# Editing an antibody against Lactuca dUTP diphosphatase

The target was dUTP diphosphatase from Lactuca: MGYNQVSMADKKTDQVPPLVLVNRMSEEAVFPSGFILSTAKPISVPYRQKTKVPTDLRFTVPFGVSFQIVPIPDLAQKSISVSEGYIGPCTDAPVTVTMHNYSGSHIELKAGDQIAQLKISDIIAPEFVDVTPRID

The starting antibody Fv comprised heavy (HC) and light (LC) variable domains, each numbered sequentially: VH: EVQLVESGGGLVKPGGSLKLSCAASGFTVSDYWMSWVRQTPEKRLELVAHILHNGNQKYYPDTVKGRFTISRDNAKNTLYLQMSSLKSEDTAMYYCTRSPPYQLVLQYWGQGTTLTVSS VL: DIVMTQSHKFMSTSVGDRVSITCKASQDVGLFLAWYQQRPGQSPKLLIYSASRRYTGVPDRFTGSGSGTDFTFTISSVQAEDLAVYYCQQVLKLPITFGGGTKLEIK

Computed backbone of the complex, before any changes:
């Protein structure tokens, strides 16, 4: 159950999810379907080091909406964490994910590999809209 | 049926105070984002105050910050605007509005109540 | 604050005509724009949200388009009851801000 028990008649006219606009800054950028962030580039993640992993995504987030960046389960099982980050109304730079590798071995990522997920707190899941300009 | 009914407007001298009320029906005020929006005699619309559904986060533009307070009474399902240190520039029709959570679009508007600030 | 500008304060048209009202934002607001109708003696009513999406119950002759800084509201075939003031509003950030309004007059 979400965050309310408002009557169905009332919610029927109001059930429009908030929009979050996504601009892919490169052809390698992966649209965050399912609230998943992916690396835009091949990246080595050495053990015991922080590595900034580019997504090449820029988000336009309206007032009152924000996301927490958390590791995907597969990487968390391998003792790989992400530094807590947020994507919100004040975010105007391409998003990077800072990863910490505690696994004891180097991790190699290929472009397009999933690295993090976006956690939404207490809101209806927003609709992502791709507003990337076409170059063709 | 969603309804918003404003009351409490009137004539006030500069420096005075007044409290507006907005009786809500057809929904629970604590489930939505709500705002007071005013329309000046020149027909310009401007935000006066905004309150999030949890009631702890409120916003005021600089023109009224420190003079106006938005609040609500969940038991009475009523939104309020306490205004003090009133100026002639505050003369306007005041609308109570409702938005869905996490959106600033104004889906419902009351009929409005008029504040006139004049010597 | 994001300044919203409607360059025409008045527009005159005839029943059955197509009319377009423009709105310009002082900075990029993406798709976060709404349009309201205020008929004489009434409160504003929401017509369009998210730049182009019609609110429930709004006739399909009302459309919105644009993104970023330039937006257009169009009535495809004006009816007598469309005599009103039309306002744009950015909904990206606080304070929400409105255009100055465009009054549509039916001649």
């Amino acid at each position: 159950m979400g965050y309310n028990q408002v009557s169905m008649a009332d919610k029927k006219t109001d059930q429009v999810p908030p929009l979050v606009l996504v601009n892919r800054m490169s052809e390698e950028a992966v649209f965050p379907s399912g609230f998943i962030l992916s690396t835009a580039k091949p990246i080595s993640v050495p053990y015991r080091q922080k590595t900034k992993v580019p997504t090449d995504l820029r988000f336009t987030v309206p007032f009152g909406v924000s996301f927490q960046i958390v590791p995907i389960p597969d990487l968390a099982q391998k003792s790989i964490s992400v530094s807590e980050g947020y994507i919100g109304p004040c975010t105007d730079a391409p998003v990077t994910v800072t990863m910490h590798n505690y696994s004891g071995s180097h991790i190699e990522l290929k472009a397009g590999d999933q690295i993090a997920q976006l956690k939404i707190s207490d809101i209806i899941a927003p609709e992502f809209v791709d507003v990337t300009p076409r170059i063709d | 049926e969603v309804q918003l009914v404003e009351s409490g407007g009137g004539l006030v001298k500069p420096g005075g105070s007044l409290k507006l009320s907005c009786a809500a029906s057809g929904f629970t005020v604590s489930d939505y984002w709500m705002s007071w929006v005013r329309q000046t005699p020149e027909k310009r619309l401007e935000l006066v105050a905004h309150i999030l559904h949890n009631g702890n986060q409120k916003y005021y533009p600089d023109t009224v910050k420190g003079r106006f307070t938005i609040s609500r009474d969940n038991a009475k399902n009523t939104l309020y605007l306490q205004m003090s240190s009133l100026k002639s520039e505050d003369t306007a029709m005041y609308y109570c509005t409702r938005s869905p959570p996490y959106q600033l679009v104004l889906q419902y508007w009351g009929q409005g109540t008029t504040l006139t600030v004049s010597s | 604050d994001i300044v919203m500008t409607q360059s025409h304060k008045f527009m005159s048209t005839s029943v059955g005509d197509r009319v377009s009202i423009t709105c310009k934002a002082s900075q990029d607001v993406g798709l976060f724009l709404a349009w309201y109708q205020q008929r004489p003696g009434q409160s504003p009513k929401l017509l369009i949200y998210s730049a182009s999406r019609r609110y429930t119950g709004v006739p399909d002759r009302f459309t919105g388009s644009g993104s970023g800084t330039d937006f257009t509201f169009t009535i495809s075939s004006v009816q007598a009851e469309d005599l009103a003031v039309y306002y744009c509003q950015q909904v990206l950030k606080l304070p929400i801000t409105f255009g100055g309004g465009t009054k549509l007059e039916i001649k």

All structures and effects on binding were computed rather than measured.

## The HC loops and LC CDR1

The first mutant was HC p.Leu52Asp + HC p.Tyr102Leu + HC p.Val105Leu. Originally, HC Leu52 lay against target Phe63 and HC Tyr102 against target Asp122, while HC Val105 had no stable contact. The combination was a predicted gain for binding and became the working design.

HC Leu102 touched target Pro18 as well as Asp122, HC Leu105 reached target Val16, and HC His53 gained a hydrogen bond to target Asp122. HC positions 52 and 104 both lost hold of target Phe63. Better nonpolar coverage of target Val16 and Pro18 may have outweighed that loss, although no edit was tested alone.

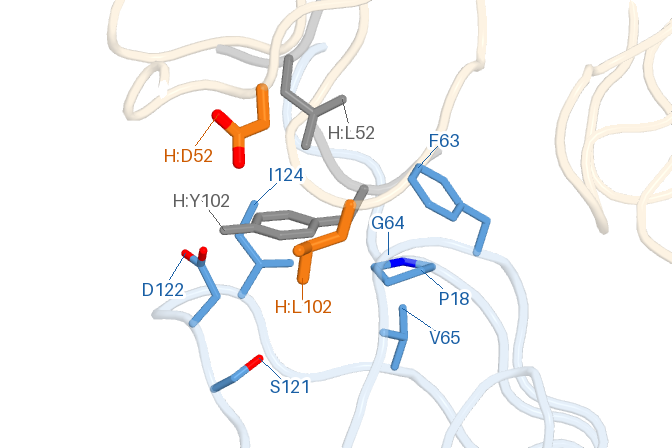
HC p.Tyr102Leu + HC p.Leu52Asp near target Pro18, Phe63 and Asp122, with old side chains gray, new ones orange and target residues blue. Throughout, dashed lines are the polar contacts of just the one model drawn; only those that persist from model to model count as bonds in the text.

In HC p.Arg98Phe + HC p.Leu105Ile + LC p.Gly30Arg, the old arginine had formed a salt bridge with target Asp14, the leucine had touched target Val16, and the glycine had grazed target Leu21. Against the working design, this mutant likely lost heavily on predicted binding. It could not be placed reliably on the target. Removing the charged partner of target Asp14 was one plausible cause.

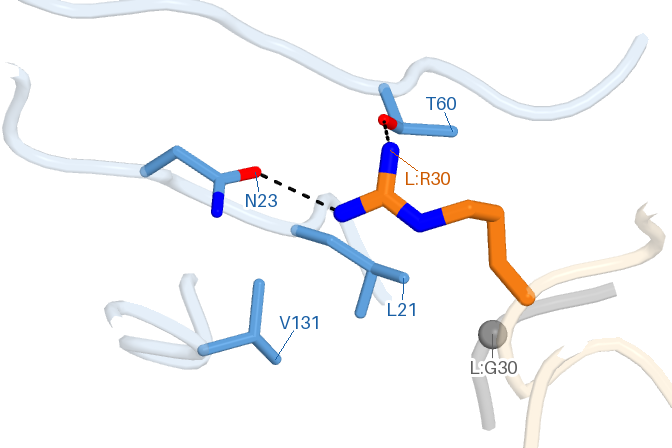
LC p.Gly30Arg near target Leu21, Asn23, Thr60 and Val131.

Next came HC p.Tyr32Ser + HC p.Pro101Phe + HC p.Leu105Phe. The tyrosine had hydrogen-bonded to target Gln15, while the proline and leucine had rested on target Ile124 and Val16, respectively. After these edits, the binder was expected to show a loss in affinity. Both phenylalanines kept the old partners, but HC Ser32 made no lasting contact and HC Gln103 left target Pro18. The bulky rings may have displaced neighboring parts of the loop.

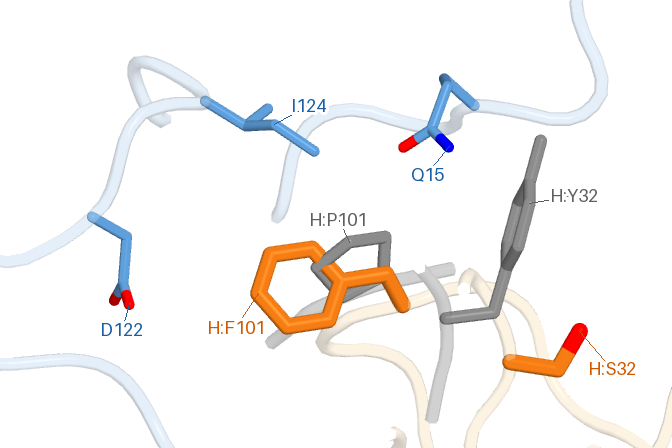
HC p.Pro101Phe + HC p.Tyr32Ser near target Gln15, Asp122 and Ile124.

HC p.Pro101Leu + HC p.Gln103Asn + LC p.Leu31Phe again replaced the proline beside target Ile124. HC Gln103 had bonded to the backbone of target Val16 and touched Pro18, and LC Leu31 had covered target Leu19 and Leu21. In the model, this mutant was probably a much weaker binder than the working design. The shorter HC Asn103 kept the hydrogen bond but missed target Pro18, while LC Phe31 exchanged target Leu19 for Val131. Poorer packing at either site could have contributed.

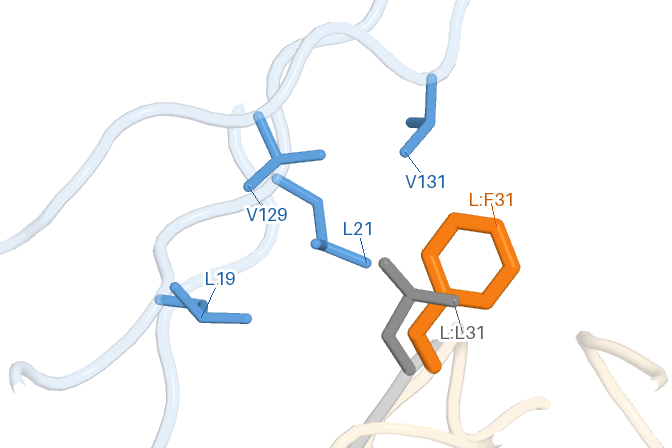
LC p.Leu31Phe near target Leu19, Leu21, Val129 and Val131.

## Around target Asp14 and Phe63

LC p.Leu31Val + LC p.Tyr55Asp + LC p.Leu92Thr revisited the leucine over target Leu19 and Leu21. LC Tyr55 had hydrogen-bonded to target Asp14, and LC Leu92 had touched target Pro62 while pairing backbones with Phe63. The modelled interaction was greatly weakened. No dependable structure emerged, but an aspartate near target Asp14 could have repelled it, and the shorter side chains may have packed less well.

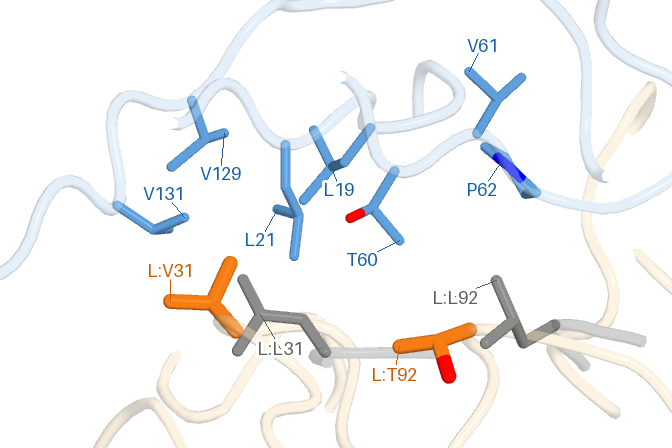
LC p.Leu31Val + LC p.Leu92Thr near target Leu19, Leu21 and Pro62.

HC p.Pro100Tyr + HC p.Tyr108His + LC p.Leu92Ile replaced a proline that brushed target Val16, a tyrosine hydrogen-bonded to target Asp14, and the leucine beside target Pro62 and Phe63. The predicted outcome was a large loss of affinity. The complex was too uncertain to assign contacts. Isoleucine, like threonine, branches close to the backbone, which might have disturbed the backbone pairing at LC position 92.

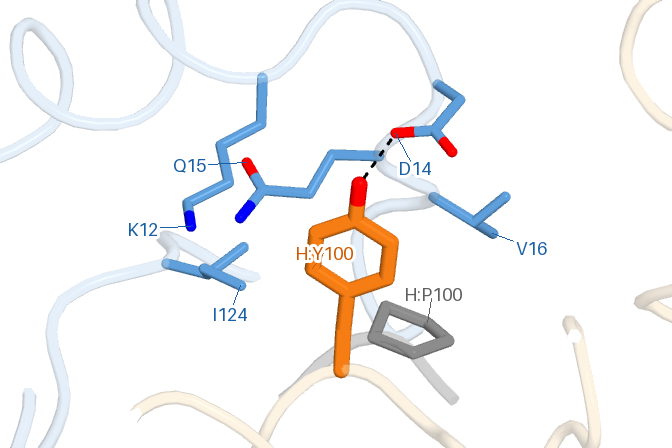
HC p.Pro100Tyr near target Asp14, Gln15 and Val16.

In HC p.Pro100Ala + LC p.Ser50Gly + LC p.Tyr55Met, the outgoing residues had respectively skimmed target Val16, touched target Leu19 and hydrogen-bonded to target Asp14. The set was a computed loss for binding. HC Ala100 stayed marginal, LC Gly50 scarcely reached target Leu19, and LC Met55 settled on target Val16. The HC Arg98 salt bridge also vanished, suggesting that target Asp14 was left short of polar partners.

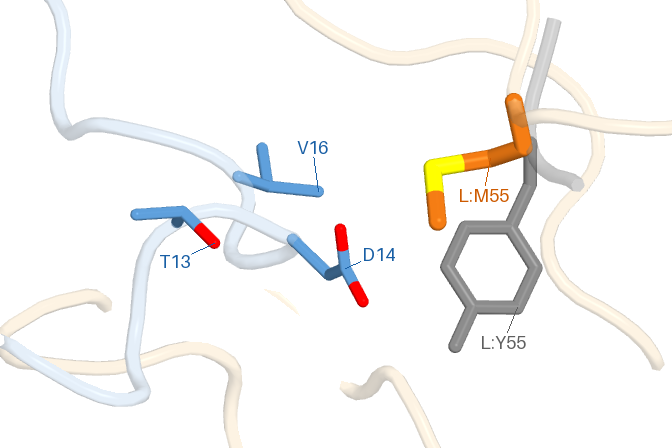
LC p.Tyr55Met near target Thr13, Asp14 and Val16.

HC p.Tyr32Phe + HC p.Pro100Tyr + LC p.Leu94Ile altered the tyrosine bonded to target Gln15, the proline near target Val16 and a leucine against target Phe63. Against the working design, the mutant likely lost on predicted binding. HC Tyr100 gained a hydrogen bond to target Asp14 and LC Ile94 kept its contact, but HC Phe32 lacked the hydroxyl needed for the old bond. HC Pro101 also left target Ile124, and HC Gln103 left target Pro18, so the new bond may have come at the expense of loop fit.

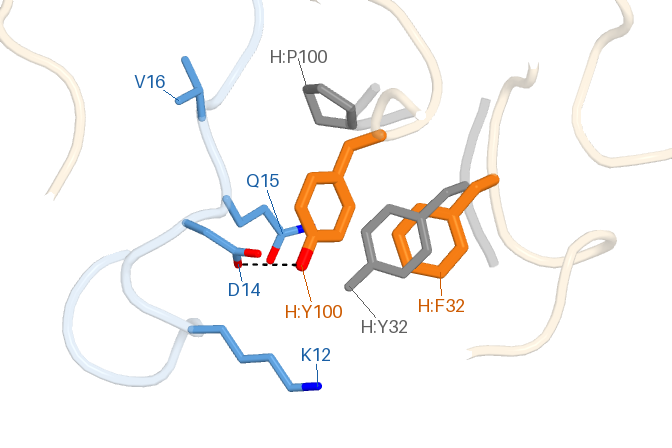
HC p.Pro100Tyr + HC p.Tyr32Phe near target Lys12, Asp14, Gln15 and Val16.

## HC CDR3 and its LC neighbors

HC p.Leu104Ile + LC p.Val29Ile + LC p.Ile96Pro changed residues that had no persistent target contact in the working design. After these edits, the binder was expected to gain affinity, and this mutant became the new working design.

HC Ile104 lay against target Phe63, while neither LC residue engaged the target. However, HC Leu104 had regained that same contact in several unsuccessful mutants, so the contact alone did not explain the gain. The LC edits may have helped indirectly, for example through proline restricting its loop.

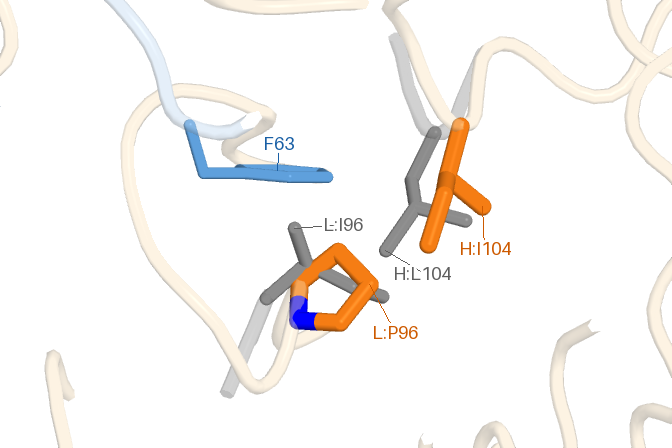
HC p.Leu104Ile + LC p.Ile96Pro with target Phe63.

HC p.Gln103Asn + HC p.Ile104Leu + LC p.Pro96Leu replaced the glutamine spanning target Val16 and Pro18, the isoleucine on target Phe63, and the noncontacting proline. Versus the working design, this was probably a far weaker binder in the model. HC Asn103 kept the backbone bond and HC Leu104 still met target Phe63, but both HC Asn103 and HC Leu102 lost target Pro18. As before, asparagine seemed too short to do both jobs, though the other edits may have mattered too.

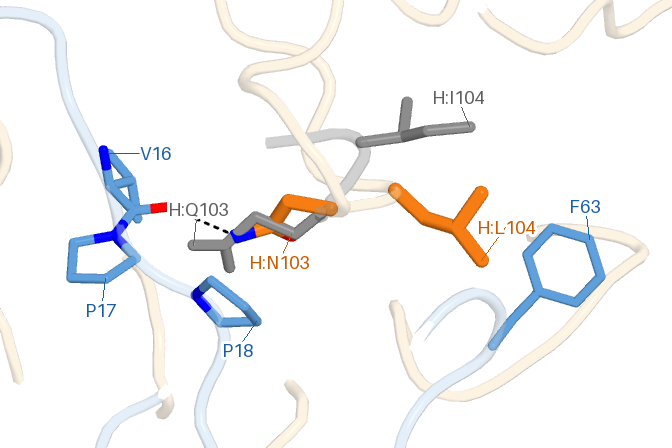
HC p.Gln103Asn + HC p.Ile104Leu near target Val16, Pro18 and Phe63.

In HC p.Arg98Asn + HC p.Gln103Met + LC p.Tyr55Trp, the arginine and tyrosine had been polar partners of target Asp14, and the glutamine had bonded to the backbone of target Val16. The computed interaction was sharply weakened. HC Met103 touched target Val16 and Pro18, and LC Trp55 touched target Asp14 and Val16, but the salt bridge and hydrogen bonds at the edited positions disappeared. Packing apparently could not replace them.

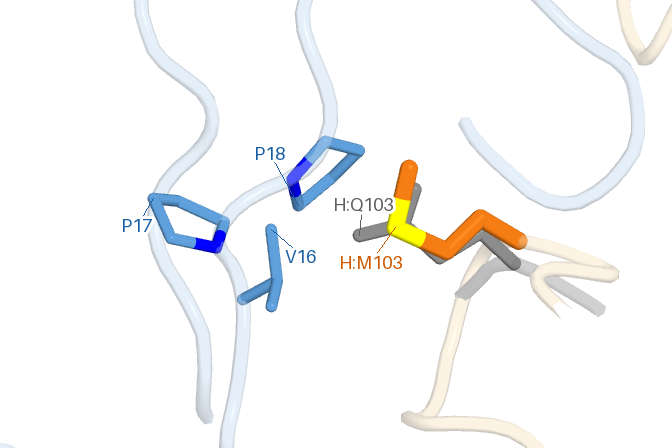
HC p.Gln103Met near target Val16, Pro17 and Pro18.

## The CDR1 loops and the flanks of HC CDR3

HC p.Tyr108Phe + LC p.Leu31Arg + LC p.Lys93His changed a hydrogen-bond donor to target Asp14, the leucine on target Leu19 and Leu21, and a lysine grazing target Phe63. The prediction was a large loss of affinity. All the replacements made only glancing contacts. The missing hydroxyl and a charge placed beside nonpolar target residues were both plausible causes.

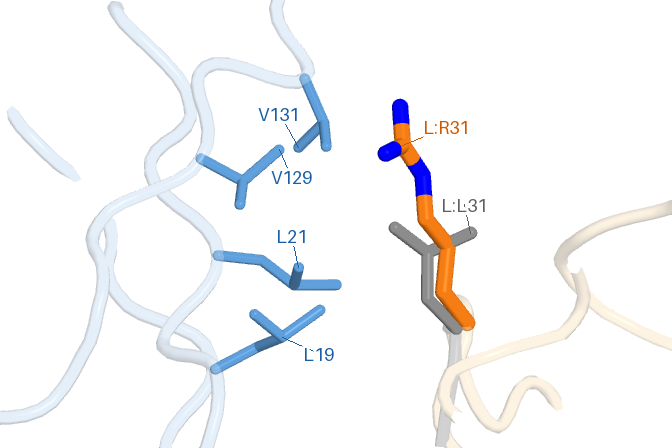
LC p.Leu31Arg near target Leu19, Leu21, Val129 and Val131.

Next was HC p.Leu102Ile + HC p.Gln107Trp + LC p.Phe32Met. The leucine had touched target Pro18 and Asp122, the glutamine had brushed target Asp14 and Val16, and the phenylalanine had covered target Leu19, Leu21 and Pro62. The combination was a large predicted loss for binding. The new residues kept those partners, and HC Ile102 added target Ile124, but the binder shifted on the target. The contacts did not explain the loss, although the shift could have reflected crowding by tryptophan.

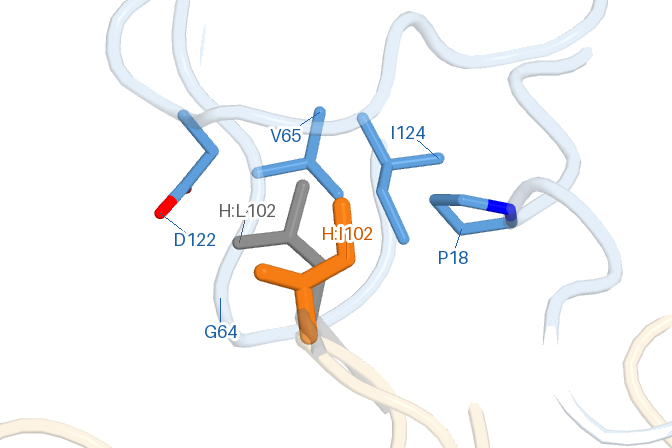
HC p.Leu102Ile near target Pro18, Asp122 and Ile124.

In HC p.Tyr32Arg + HC p.Pro100Trp + HC p.Tyr108Asn, the old residues had respectively skimmed target Lys12 and Asp14, grazed target Val16, and hydrogen-bonded to target Asp14. The mutant likely lost to the working design on predicted binding. HC Arg32 formed a salt bridge with target Asp14 and HC Trp100 hydrogen-bonded to it, while HC Asn108 lost contact. The new bonds perhaps failed to repay the loss of HC Tyr108 or of proline's rigidity.

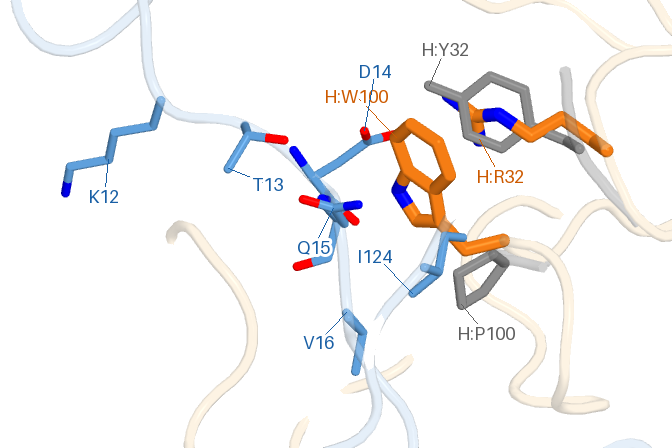
HC p.Pro100Trp + HC p.Tyr32Arg near target Lys12, Asp14 and Gln15.

HC p.Phe27Leu + HC p.Tyr32Met + HC p.Leu102Gly replaced a phenylalanine without stable contact, the tyrosine at the edge of target Lys12 and Asp14, and the leucine on target Pro18 and Asp122. The binder was expected to show rough parity in affinity with the working design, which was retained. HC Leu27 and Met32 did not engage the target, and HC Gly102 only brushed target Pro18 and Phe63 through Val65. A side chain at HC position 102 thus seemed dispensable, unless the other edits compensated.

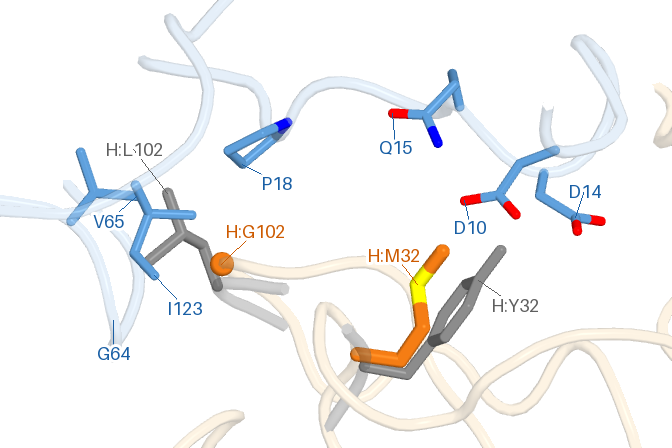
HC p.Leu102Gly + HC p.Tyr32Met near target Asp14, Pro18, Gly64 and Val65.

## The whole interface

The best design carried HC p.Leu52Asp + HC p.Tyr102Leu + HC p.Leu104Ile + HC p.Val105Leu + LC p.Val29Ile + LC p.Ile96Pro. It was predicted to bind far better than the starting antibody, with moderate confidence in the modelled interface.

Its sequence was: VH: EVQLVESGGGLVKPGGSLKLSCAASGFTVSDYWMSWVRQTPEKRLELVAHIDHNGNQKYYPDTVKGRFTISRDNAKNTLYLQMSSLKSEDTAMYYCTRSPPLQILLQYWGQGTTLTVSS VL: DIVMTQSHKFMSTSVGDRVSITCKASQDIGLFLAWYQQRPGQSPKLLIYSASRRYTGVPDRFTGSGSGTDFTFTISSVQAEDLAVYYCQQVLKLPPTFGGGTKLEIK

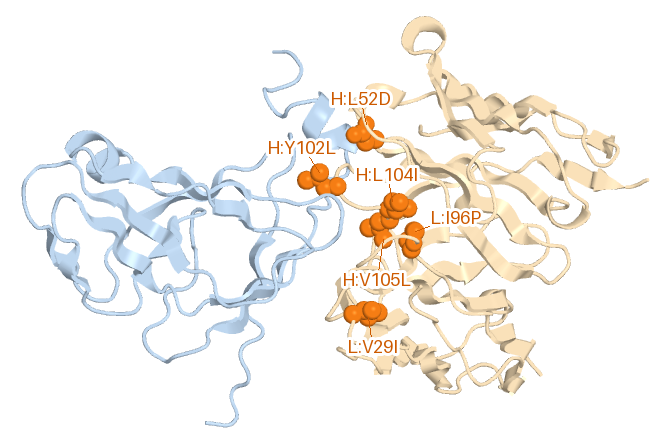
The final complex, with the target pale blue, the binder pale orange and side chains that differ from the start as orange spheres.

The predictions favored polar anchors set among closely fitted nonpolar side chains. Target Asp14 was best served by the positive charge of HC Arg98 and the hydroxyls of HC Tyr108 and LC Tyr55. HC Gln103 supplied an amide long enough to bond to the backbone of target Val16 while touching Pro18, and HC Leu105 covered the target Val16 side chain. The patch formed by target Leu19, Leu21 and Pro62 suited the hydrophobic LC Leu31, Phe32 and Leu92, while HC Trp33, HC Ile104 and LC Leu94 surrounded target Phe63.

The predictions disfavored mutants that removed those polar anchors, replaced HC Pro100 or Pro101, changed the size or charge of LC Leu31, or put a beta-branched residue at LC position 92. Because edits always came in groups, each preference remained an inference. Overall, the models favored modest changes in aliphatic shape around intact anchors over bulky aromatic residues that merely added contacts.